Scientist: The target is a carrier domain-containing protein from Actinomycetes: MGLRTATRTGRGADINTDELSPESIQLWLTGLVARHVERPPMEIDRDVPLSEYGLDSVYVLALCADIEDHWGVSVEPTLMWDYPTIAGFGNALLELINESRPVS

The starting design is a 63-residue minibinder: MSSEDEALRKFLRKIKSTNRSSVAFVKENKERFASSLEEISERSSSPSVQYRVDEAYEALRSL

Computed backbone of the complex, before any changes:
């Protein structure tokens, strides 16, 4: 019984910090970006810089607010400029969320 | 409510917050944020967006 297995019932409609993975973070970010640019999520490529979707300056701050609201972490705006794709930013965001959680 | 309206509301919330790193970042990049506000203003005919753009300009200018 030392190793937890993911045998739980279906994936819920709620994603919380206990189910974090690079994939779940990227999916959440894709939906967030899609909403802000008013495009279908399938048109959002995780490896395309967000600036190519028109998400500049004001939108960077708006995204930071959304992330803070959902995950409870404070995101430096420069992080999005250092990691301008969903894939890269998603990895950085995952680390921030993990650092904000207590050890237990 | 338009995505522009939501983005402006959230931008205003961030620069009015007690989070000093976000405020300092905006203050050091005022020209970029002003350009972003101008683009939003030019693309929208919504009166509510225009009011929020004006509010955002005032907040930006006061930093």
């Amino acid at each position: 019984m030392g190793l937890r297995t993911a045998t739980r019932t279906g994936r819920g409609a709620d994603i919380n910090t206990d189910e974090l993975s690079p994939e779940s973070i990227q999916l959440w970010l894709t939906g967030l970006v899609a909403r802000h640019v008013e495009r279908p999520p399938m048109e959002i490529d995780r490896d395309v810089p967000l600036s190519e979707y028109g998400l500049d300056s004001v939108y960077v701050l708006a995204l930071c607010a959304d992330i803070e609201d959902h995950w409870g972490v404070s995101v430096e705006p420069t992080l999005m400029w250092d990691y301008p794709t969903i894939a890269g930013f998603g990895n950085a965001l995952l680390e921030l969320i993990n650092e904000s959680r207590p050890v237990s | 409510m338009s995505s522009e309206d939501e983005a402006l509301r959230k931008f205003l919330r961030k620069i009015k917050s007690t989070n000093r790193s976000s405020v300092a970042f905006v203050k050091e990049n005022k020209e970029r944020f002003a350009s972003s506000l101008e683009e939003i203003s030019e693309r929208s005919s919504s009166p509510s967006v225009q009011y929020r753009v004006d509010e955002a300009y005032e907040a930006l200018r006061s930093l």

Where do they meet?

Colleague: The binder's first two helices cover a mostly helical site. The target's Val58, Tyr59, Leu61 and Trp81 offer nonpolar surface, bordered by acidic residues including Glu38, Asp66 and Glu76. All structures and binding outcomes here are computed estimates, not measurements.

Scientist: What does swapping the binder's phenylalanine 33 to arginine do?

Colleague: That mutant scores far below the start. In helix 2, Phe33 rests against the target's Ser57, Val58 and Leu61. With arginine, no reliable pose emerges, perhaps because a charge suits that greasy patch poorly.

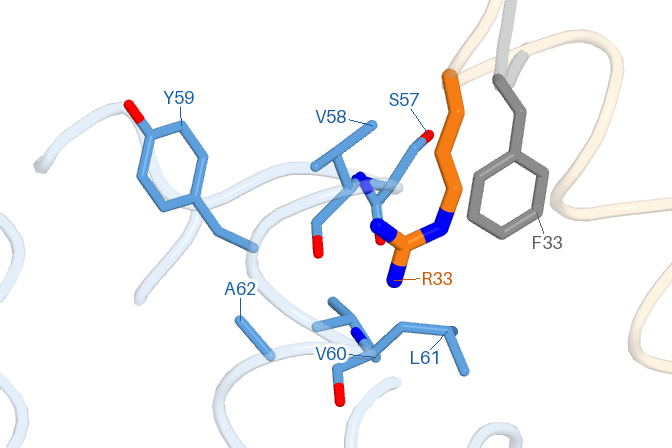
Phenylalanine 33 to arginine, overlaid on the earlier pose near Ser57, Val58 and Leu61, with the old side chain gray, the new orange and target residues blue. Here and below, any dashes link polar atoms that lie close in one sampled model; the text goes by what most predictions agree on, which may be fewer bonds.

Scientist: And serine 3 to valine with phenylalanine 33 to valine?

Colleague: This pair comes out ahead in the prediction and becomes the current lead. In helix 1, Val3 gives up serine's hydrogen bonds to the target's His36 and Glu38 but still leans on both. Val33 trades the ring's packing for a backbone hydrogen bond to the target's Ser57, while the binder's Phe25 gains the target's Ser57 and Val60. Neither swap can be credited alone.

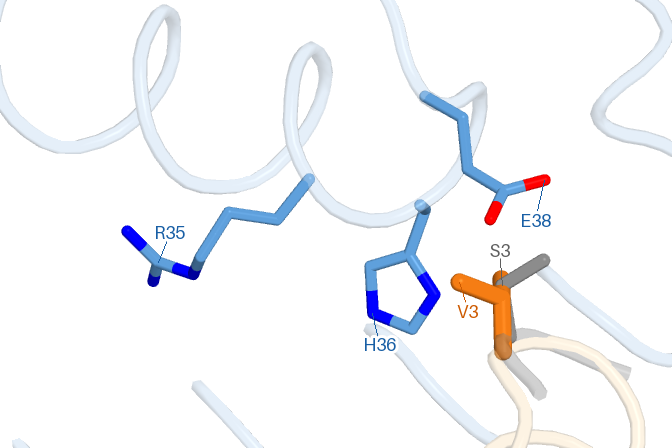
Serine 3 to valine, beside target Arg35, His36 and Glu38.

Scientist: What about threonine 18 to glycine?

Colleague: It scores above the current lead and replaces it. Neither residue in this loop steadily touches the target, but the binder's Ile15 now reaches the target's Leu61, and its Arg43 hydrogen-bonds to the target's Tyr59. Glycine's flexibility may let the helices settle differently.

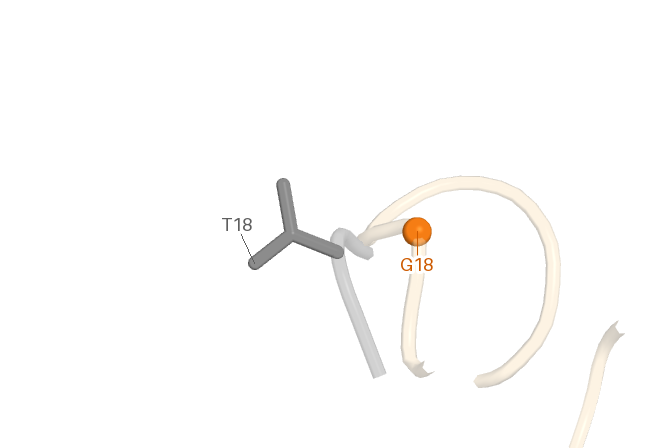
Threonine 18 to glycine, with no target residue close enough to draw.

Scientist: Arginine 32 to aspartate, together with arginine 43 to glycine?

Colleague: The prediction is about level, so the current lead stays. Helix 2 loses Arg32's salt bridge to the target's Asp56, its contact with Trp81, and Arg43's bond to Tyr59. A new hydrogen bond from the binder's Ser36 to the target's Asp56 may compensate.

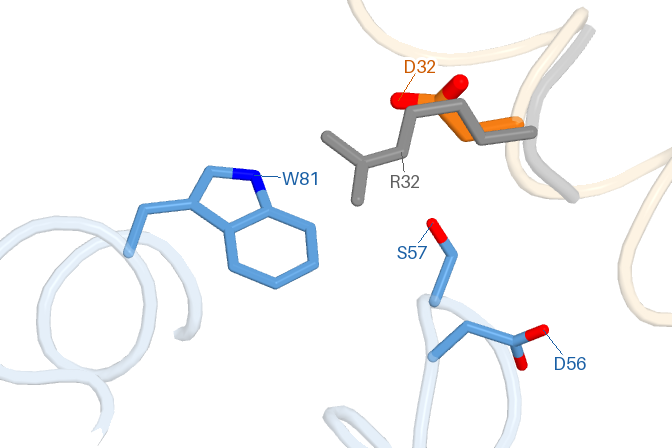
Arginine 32 to aspartate, near target Asp56, Ser57 and Trp81.

Scientist: How does leucine 37 to glutamine fare?

Colleague: It is expected to be a weaker binder. Leu37, in helix 2, packs against the target's Val58, which glutamine only grazes. A polar amide is probably a poor partner for that hydrocarbon side chain.

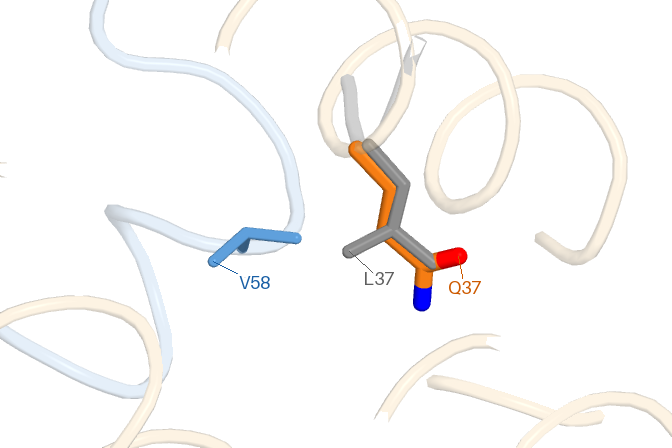
Leucine 37 to glutamine, beside target Val58.

Scientist: And valine 33 to alanine?

Colleague: That falls behind in the prediction. Alanine hardly reaches the target's Ser57 and Val58, and binder positions 32 and 33 lose their backbone hydrogen bonds to Ser57. Valine's bulk may help seat this stretch.

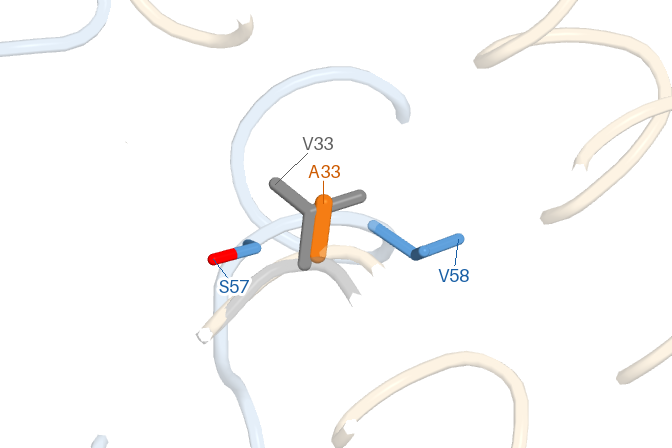
Valine 33 to alanine, near target Ser57 and Val58.

Scientist: What happens with phenylalanine 25 to aspartate?

Colleague: The mutant scores far below the current lead. From helix 2, Phe25 touches the target's Ser57, Val60, Leu61, Pro77 and Trp81. Aspartate keeps only Pro77 of these and sits near the like-charged Glu76. New hydrogen bonds to the target's Thr78 apparently cannot replace the nonpolar packing.

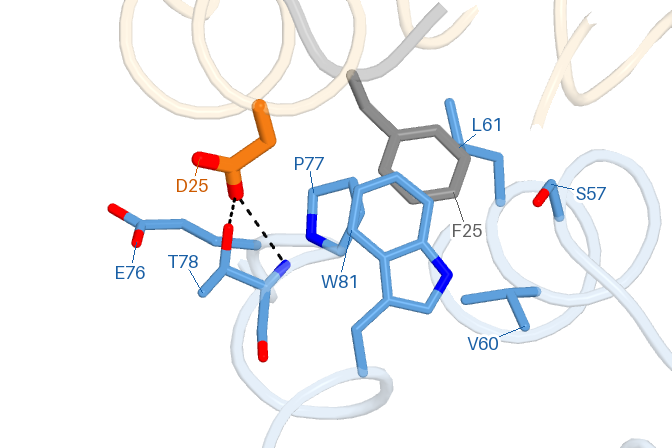
Phenylalanine 25 to aspartate, among target Val60, Leu61, Glu76, Pro77, Thr78 and Trp81.

Scientist: Alanine 7 to phenylalanine, plus phenylalanine 25 to tryptophan?

Colleague: Together they come out far behind in the prediction, with no dependable pose. Ala7, in helix 1, lies against the target's Tyr59, and Phe25 is already closely surrounded. Either larger side chain could crowd the interface.

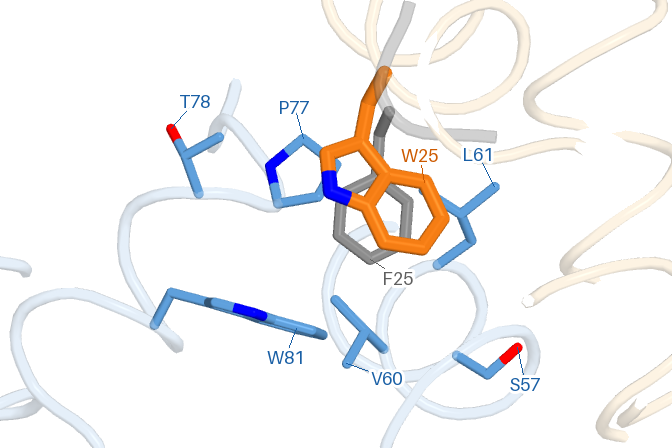
Phenylalanine 25 to tryptophan, near target Val60, Leu61, Pro77 and Trp81.

Scientist: What of valine 3 to tryptophan with leucine 37 to arginine?

Colleague: A much weaker binder is expected. Trp3 contacts the target's Arg35 and His36 instead of His36 and Glu38, while Arg37 scarcely meets the target's Val58. That echoes glutamine at 37, though tryptophan may share the blame.

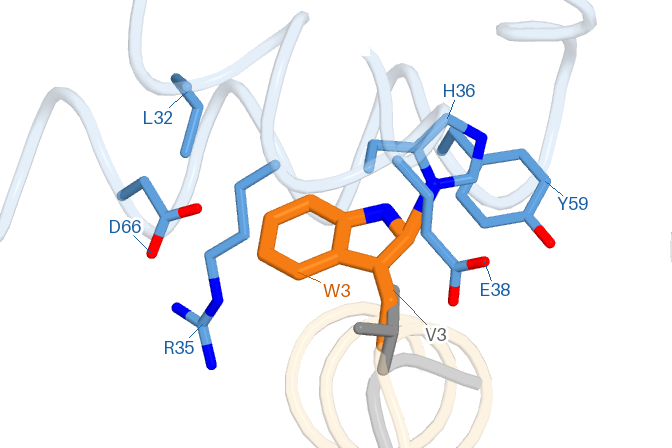
Valine 3 to tryptophan, near target Arg35, His36 and Glu38.

Scientist: And alanine 7 to valine?

Colleague: It scores above the current lead and is carried forward. Alanine touches only the target's Tyr59, whereas valine also reaches Val58 and Ala62, plausibly filling spare room. The binder's Lys10 also gains a hydrogen bond to the target's His36.

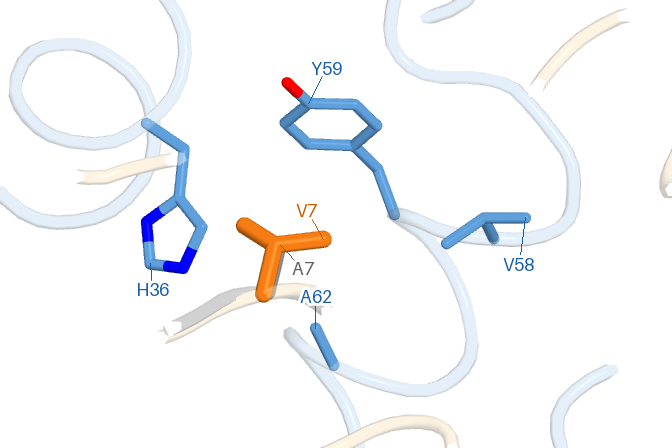
Alanine 7 to valine, among target His36, Val58, Tyr59 and Ala62.

Scientist: Glutamate 4 to histidine, with leucine 8 to tryptophan?

Colleague: The prediction puts this mutant far behind. In helix 1, His4 removes a like-charge pairing with the target's Glu38, and Trp8 packs against the target's Val58, which leucine only brushes. Both sound helpful, but the binder's Val3, Lys10 and Ser22 lose contacts. Tryptophan's bulk might displace the helix, though the pair leaves that uncertain.

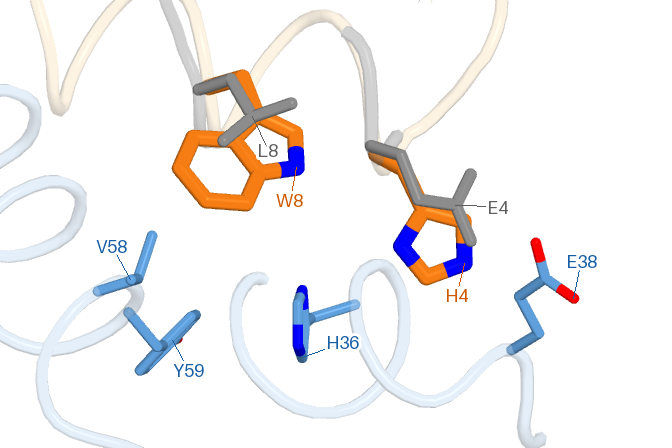
Glutamate 4 to histidine and leucine 8 to tryptophan, near target His36, Glu38, Val58 and Tyr59.

Scientist: How about phenylalanine 25 to leucine?

Colleague: It scores below the current lead. Leucine keeps the target's Pro77 and Trp81 but misses Ser57, Val60 and Leu61. Being nonpolar seems insufficient without the ring's reach.

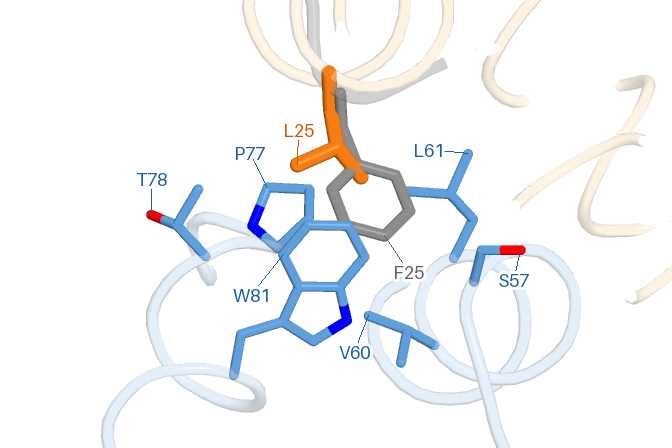
Phenylalanine 25 to leucine, among target Ser57, Val60, Leu61, Pro77 and Trp81.

Scientist: Glutamate 4 to proline and arginine 52 to tyrosine?

Colleague: The predicted result is essentially unchanged, and neither swap is kept. Pro4 removes the charge near the target's Glu38, and position 52, in helix 3, has no steady target contact either way. That repulsion may cost little.

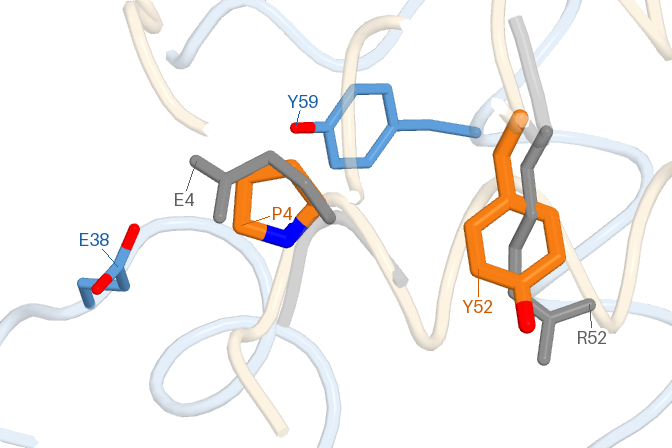
Glutamate 4 to proline and arginine 52 to tyrosine, with target Glu38 and Tyr59.

Scientist: And phenylalanine 25 to lysine?

Colleague: This one is expected to be a far weaker binder. Lysine touches the target's Pro77 and Thr78, abandoning Ser57, Val60, Leu61 and Trp81. With either charge faring badly, the pocket seems to favor a nonpolar ring.

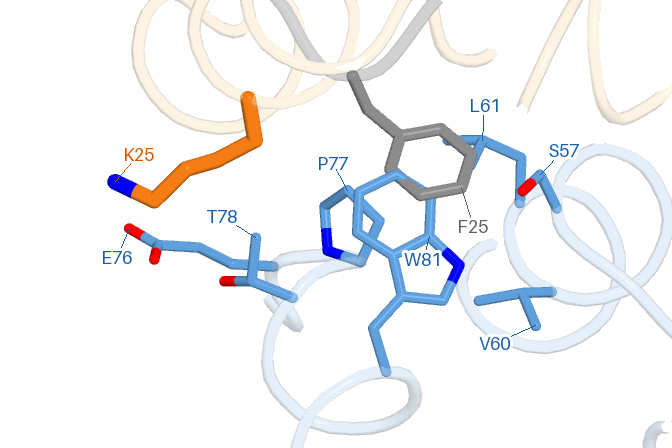
Phenylalanine 25 to lysine, near target Val60, Leu61, Pro77, Thr78 and Trp81.

Scientist: What about serine 22 to valine with asparagine 29 to glutamate?

Colleague: They come out ahead in the prediction, giving a new current lead. In helix 2, Val22 keeps serine's contact with the target's Leu61, now with a nonpolar side chain. Position 29 leaves the target's Trp81 to hydrogen-bond with Ser57. The binder's Val33 gains the target's Val58, while its Ile15 and Arg32 lose contacts. Either swap could be responsible.

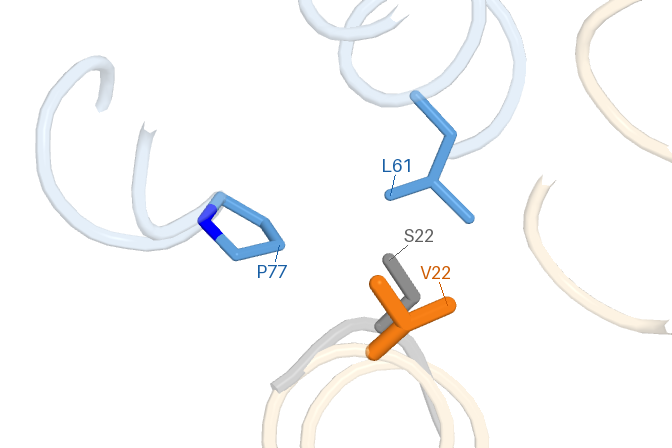
Serine 22 to valine, near target Leu61 and Pro77.

Scientist: And serine 21 to alanine?

Colleague: It scores about even, so serine stays. This helix 2 position exchanges a hydrogen bond to the target's Glu76 for simple packing, suggesting the bond adds little.

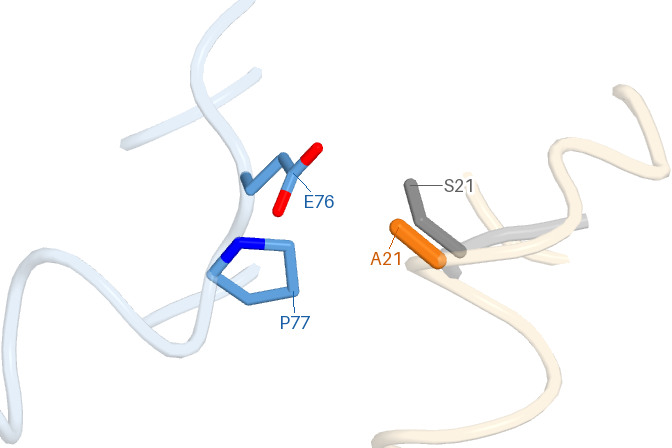
Serine 21 to alanine, beside target Glu76 and Pro77.

Scientist: Which design is best overall?

Colleague: The one carrying Val3, Val7, Gly18, Val22, Glu29 and Val33. It scores far above the start, with a confidently predicted interface: MSVEDEVLRKFLRKIKSGNRSVVAFVKEEKERVASSLEEISERSSSPSVQYRVDEAYEALRSL

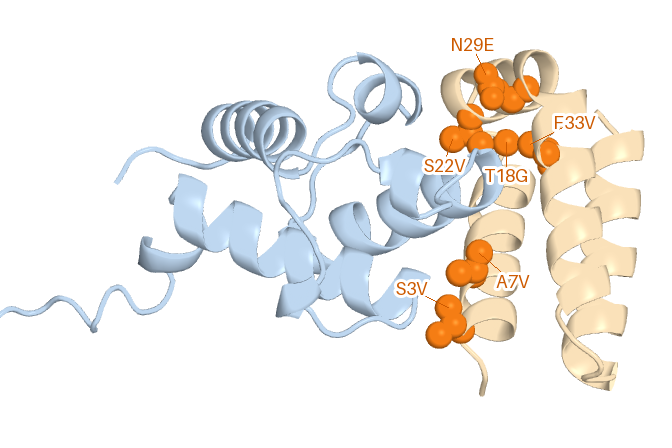
The final complex, with the target pale blue, the binder pale orange and side chains that differ from the start as orange spheres.

Scientist: So what does this target want from a binder?

Colleague: The predictions favor a fitted nonpolar core. That means phenylalanine at binder position 25, against the target's Val60, Leu61, Pro77 and Trp81, and valine at 7, against Tyr59 and Ala62. Near the target's Val58, they prefer valine to alanine at 33 and leucine to glutamine at 37. Val3, Val22 and Glu29 have support only from paired swaps, while Gly18 seems to help indirectly.

The binder's Phe11 covers the target's Val58 and Leu61, and its Lys10, Arg13 and Lys14 pair with the target's Asp66, Asp69 and Glu68, though no mutant tests these. The predictions argue against charge at 25, arginine at 33 and polar residues at 37. Bulky new aromatics at the interface also warrant caution, although they appear only in pairs of swaps.